# A nanobody against a bacterial AsnC family regulator

The target is a bacterial transcriptional regulator of the AsnC family, possibly a single domain of it.

Target sequence: MAISAYALVRISPNKVKTVVQEARKIPGVKVVHPVTGPYDAIIYLEAADMKELGKVILAEIHGLDGVIDTTTCLVVEYD

The site combines a helical face, running from target M50 to G63, with a strand from I68 to L74 and nearby loops. The binder is a 121-residue nanobody, numbered sequentially rather than by an antibody scheme.

Starting design: QVQLQESGGGVVGPGGSLRLACAFSGRIDDDYAMAWFRQTPGEERDFVAAIFWADDDTSYGDFVEGRFTITRDNAKNTVNLQMNFLKPEDTADYYCAALRWLGSPGSRNYWGQGTQVTVSS

This is the structural model for those sequences.
Amino acid sequence: MAISAYALVRISPNKVKTVVQEARKIPGVKVVHPVTGPYDAIIYLEAADMKELGKVILAEIHGLDGVIDTTTCLVVEYD
Amino acid sequence: QVQLQESGGGVVGPGGSLRLACAFSGRIDDDYAMAWFRQTPGEERDFVAAIFWADDDTSYGDFVEGRFTITRDNAKNTVNLQMNFLKPEDTADYYCAALRWLGSPGSRNYWGQGTQVTVSS
């Protein structure tokens, strides 16, 4: 069973393009969009389970140079 | 509001051991992981270890190679990092973090100030 999530990412000034480019290379990351507003990028990702999701967020995304902080939102199904 | 304070850093010879502690105040919900990161000047931040608050499951960075262990001490409100077989490459500032890896509105990530670990010959 795959899990779908969005990571809302704050990124240091002048690092957004690089973070977006590097984030697209991470296994499980499907879409990366730089955005306006209180966050600098939104990442759509899929993981096999919650443990894999946690590792991608903590090790891969937070490991990118310029990532300040993340907020992860699970996709919920209402039908 | 969560406040984090690292301790236990210092100078040790190669092959030595150190135990870092991260004292936290405030409530840590099951949506959090407590984590350790490290950084040397001019380099990217490395993920070291995490413990997921809901189930105490752990994850480690590849470079750890079984040498470090993260544990939780509920009686003392600490998360500890036991570091064994230390190498000069482990020299860095070590940071504790409370990272909300599942999102609820209004929740925030928290970072400590860091503690220096130096492994010197």

Every structure and outcome here is computed, and none rests on a binding measurement. Each candidate makes its swaps on the working design, the best binder so far.

## Contacts with the strand and helix

The first candidate combines A50K and N109S. Binder A50 grazes target L58, while binder N109 hydrogen-bonds to target D69 and the T70 backbone. The candidate likely ranks below the working design as a binder. No reliable pose emerges, but lysine may suit the leucine poorly, or serine may fall short of the strand.

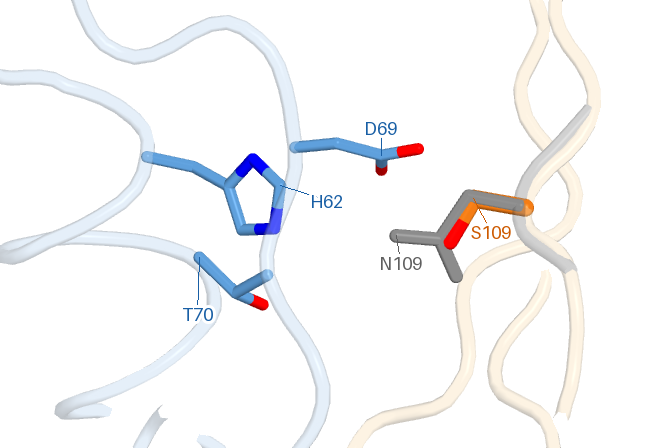
N109S, laid onto the earlier pose near target H62, D69 and T70, with the old side chain gray, the new one orange and target residues blue. Here and below, any dashes link polar atoms that lie close in one sampled model; the text goes by what most predictions agree on, which may be fewer bonds.

A50N, D57E and N109Y alter the same two positions plus binder D57, which forms a salt bridge with target K51. Predicted affinity declines. Glutamate keeps the charge, but with the pose uncertain, no single swap can be blamed.

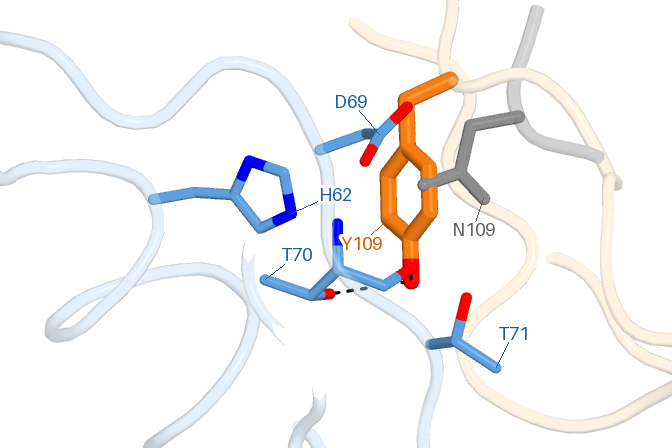
N109Y near target H62, D69, T70 and T71.

Next come T58S, W101R and N109S. Binder T58 brushes target K51, N109 holds the strand, and W101 lies against target M50, L53 and G54. The set is predicted to reduce affinity. Its placement is unresolved, though arginine plausibly fits that nonpolar patch badly.

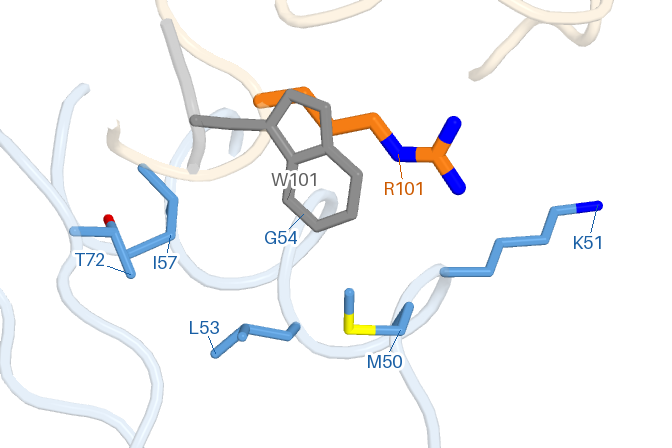
W101R near target M50, K51, L53, G54, I57 and T72.

G103S and R108E change CDR3, where G103 shares a backbone hydrogen bond with target T72 and R108 has no lasting contact. The predicted verdict is neutral for binding. There is no dependable pose to explain this, and the starting design stays.

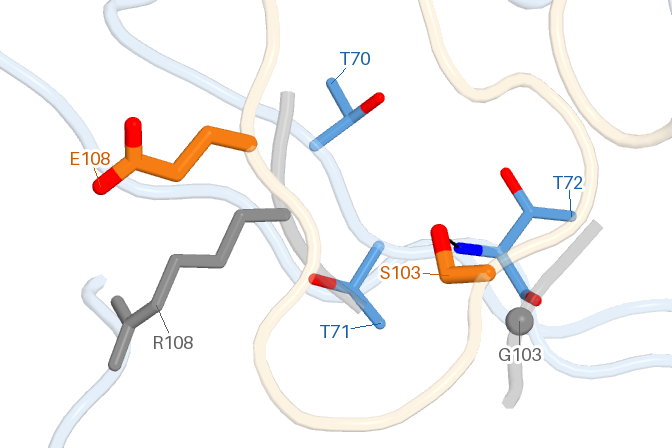
G103S and R108E near target T70, T71 and T72.

## CDR2 and the neighboring CDR3 residues

S59I replaces a CDR2 serine that only skims target K55. With it, the binder likely ranks above the working design. Isoleucine rests against target K51 and K55, and binder T58 gains a backbone hydrogen bond to K51. The lysines' hydrocarbon stems probably offer a surface for nonpolar packing. The swap is kept.

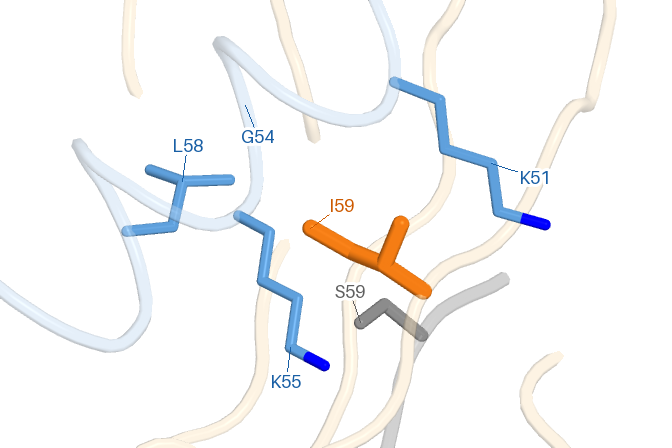
S59I near target K51, G54, K55 and L58.

F52W, L102M and N109W follow. Binder F52 sits on target G54, L102 on target L74, and N109 on target D69 and T70. Expected affinity falls. W52 adds target L58, while M102 leaves L74 and barely reaches M50. W109 trades D69 for target L58 and H62, and binder R45 loses its bond to the H62 backbone. These losses may outweigh the new packing.

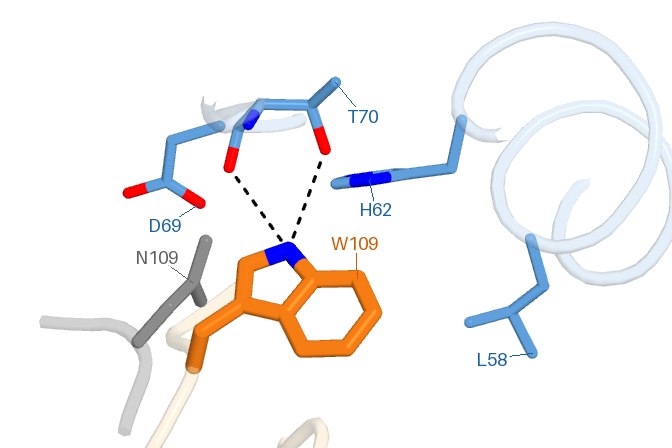
N109W near target L58, H62, D69 and T70.

I59Q and W101S replace the binder residues covering the two target lysines and the M50, L53 and G54 patch. The pair is predicted to reduce affinity sharply. No trustworthy pose results, but removing two hydrophobic contacts at once is a likely cause.

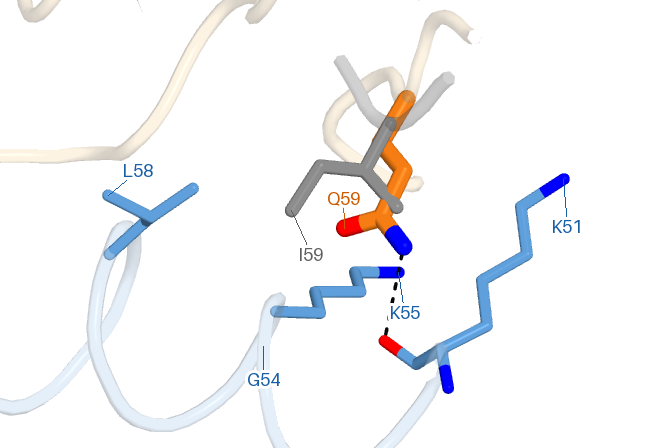
I59Q near target K51, G54, K55 and L58.

T58Y changes the binder residue whose backbone bonds to target K51. The modelled effect on binding is neutral, and the swap is dropped. Tyrosine hardly meets K51, and binder D62 loses a salt bridge with target K55, so neither bond appears decisive.

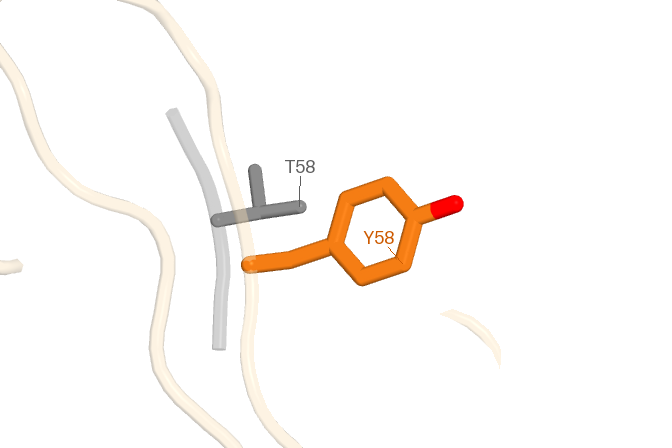
T58Y, with no target residue close enough to draw.

F52W and L102M return as a pair, at the contacts with target G54 and L74. This candidate likely binds on a par with the working design and is not kept. W52 adds target L58, and M102 stays on L74. The comparison implicates N109W in the earlier triple's decline, at least in that setting.

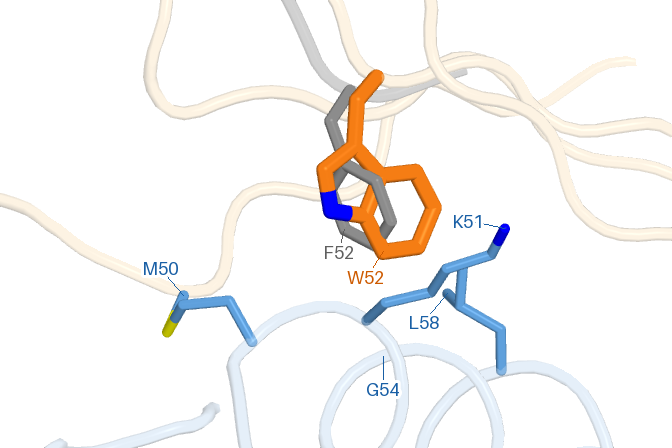
F52W near target M50, K51, G54 and L58.

## The helical face from M50 to H62

L99I and W101F alter CDR3, where L99 touches target L58 and W101 covers target M50, L53 and G54. Predicted affinity improves. I99 keeps its contact, while F101 gives up L53 and gains target I57, L58 and T72. The smaller ring may settle better between helix and strand, although neither swap is tested alone. Both carry forward.

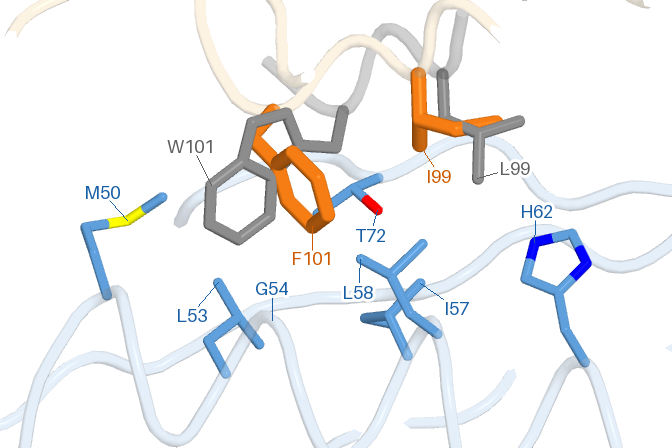
W101F and L99I near target M50, L53, G54, I57, L58, H62 and T72.

F52W is now paired with R100L. Binder F52 currently lies on target M50, and R100 grazes target T72. The pair is predicted to enhance affinity, and both swaps are kept. W52 rests on target G54, while L100 remains peripheral. Glycine leaves room for a broad ring, but the contacts do not show which swap helps.

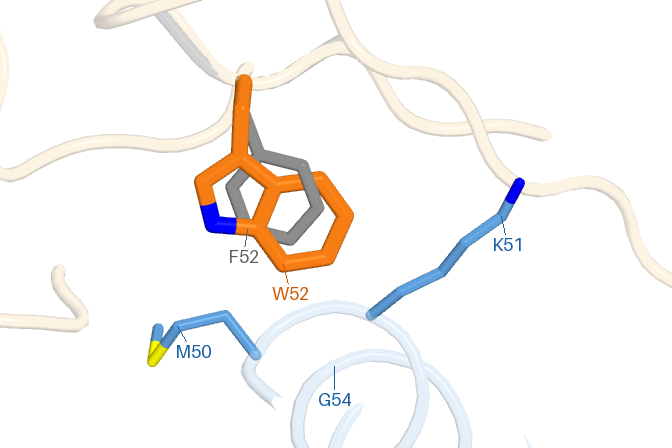
F52W near target M50, K51 and G54.

N109W alone replaces the asparagine bonded to target D69 and T70. The modelled effect is stabilizing for binding, and the swap carries forward. Tryptophan keeps the T70 backbone bond and packs against target L58 and H62. The pose shifts: binder E44 leaves target D65, gaining hydrogen bonds to S12 and the G66 backbone and a salt bridge with K15. Bonds from binder R45 to target H62 and binder T58 to target K51 disappear. The intervening swaps at 99 to 101 may be what lets this bulky ring pay off.

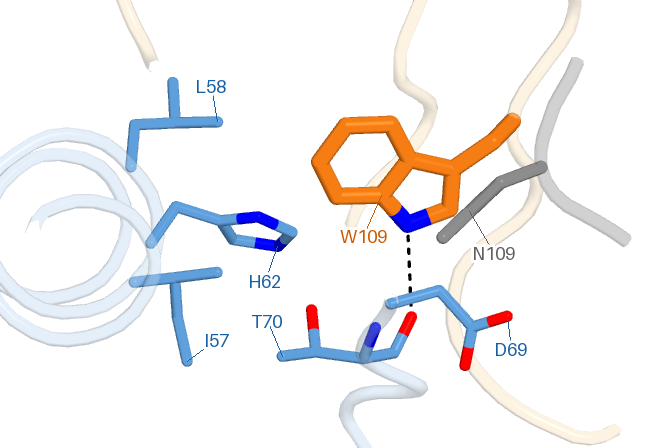
N109W near target I57, L58, H62, D69 and T70.

L102M changes a binder leucine touching target M50 and L74. The candidate likely ranks alongside the working design, so leucine stays. Methionine makes the same contacts, though binder F101 loses target M50. The two similar side chains seem interchangeable here.

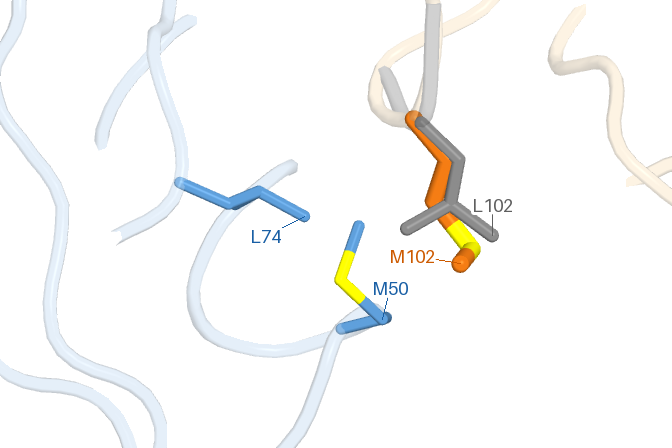
L102M near target M50 and L74.

## The CDR2 and CDR3 loops

W52Q and G106H replace the binder ring on target K51 and G54 and a glycine skirting target T71, T72 and C73. Predicted affinity drops steeply. No pose is reliable, but glutamine may cover the helix poorly, or histidine may crowd the strand.

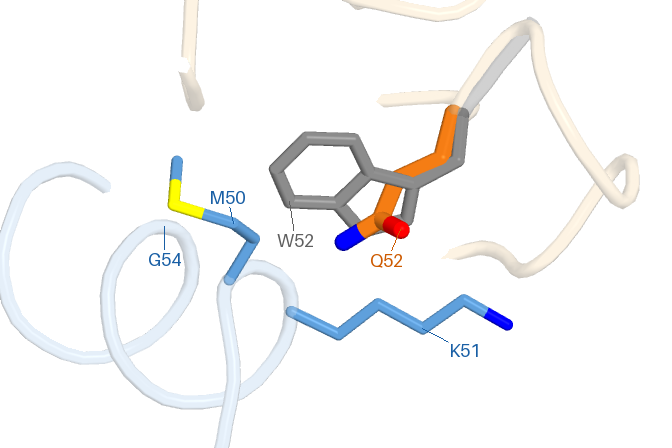
W52Q, laid onto the earlier pose near target M50, K51 and G54.

D56G, G103S and P105E involve outlying binder positions: D56 and G103 have no stable contact, and P105 just reaches target T71. Together they are predicted to enhance affinity, and all three are kept. The new residues remain as peripheral as the old. Binder W52 gains target M50, while binder F37 and I59 lose target L58. These contacts do not explain the gain, which may come from altered loop shape.

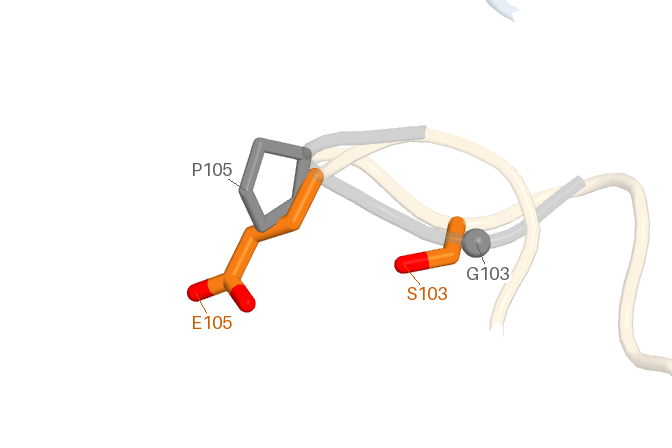
P105E and G103S, with no target residue close enough to draw.

W52D and G106T revisit the binder tryptophan, now on target M50, K51 and G54, and the glycine beside the strand. The modelled effect is strongly destabilizing for binding, with no dependable pose. Lost aromatic packing or crowding at 106 could explain both this and the W52Q/G106H result, since the positions never change separately in these two candidates.

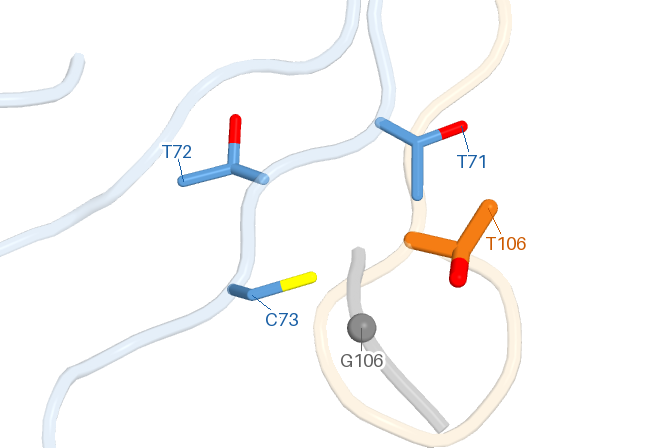
G106T near target T71, T72 and C73.

L102V shortens a binder side chain resting on target M50. It likely binds about as well as the working design, which stays unchanged. Valine keeps the contact, suggesting that several aliphatic shapes fit.

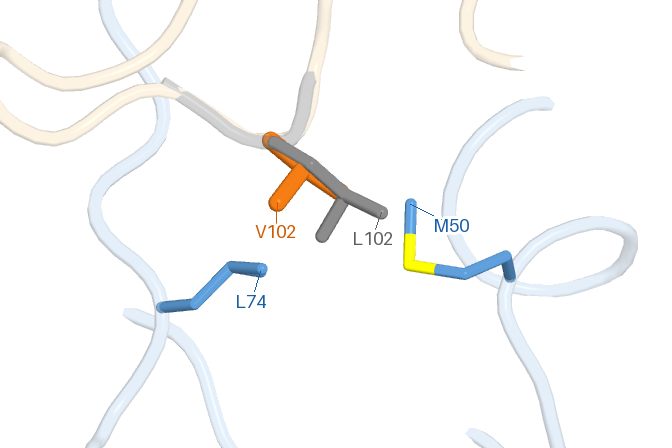
L102V near target M50 and L74.

## What the target wants

The best design carries F52W, D56G, S59I, L99I, R100L, W101F, G103S, P105E and N109W. It has a confidently modelled interface and is predicted to bind far better than the starting design.

Final design: QVQLQESGGGVVGPGGSLRLACAFSGRIDDDYAMAWFRQTPGEERDFVAAIWWADGDTIYGDFVEGRFTITRDNAKNTVNLQMNFLKPEDTADYYCAAILFLSSEGSRWYWGQGTQVTVSS

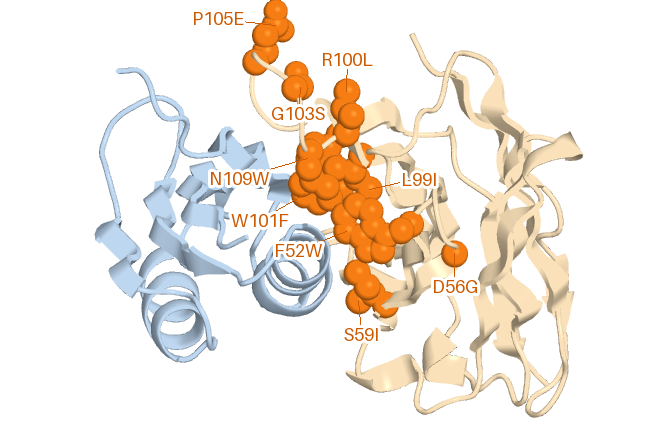
The final complex, with the target pale blue, the binder pale orange and side chains that differ from the start as orange spheres.

The predictions favor hydrophobic cover along the target helix. Binder W52 and F101 supply aromatic rings around target M50 and G54, and binder I59 lies along target K55. Framework F37 and F47 join W109 around target L58, A59 and H62, although W109 is favored only with the remodelled CDR3. Binder 102 accepts leucine, methionine or valine.

Polar contacts border this core in the model. Binder D55 and D57 pair with target K51, and binder E44 with target K15, while binder S107 and W109 hydrogen-bond to the strand backbone at T72 and T70.

The predictions disfavor candidates with polar or charged residues at binder 52 or 101, and those that enlarge A50 or G106. Each of these cautions comes from combined swaps, so the individual contributions remain uncertain.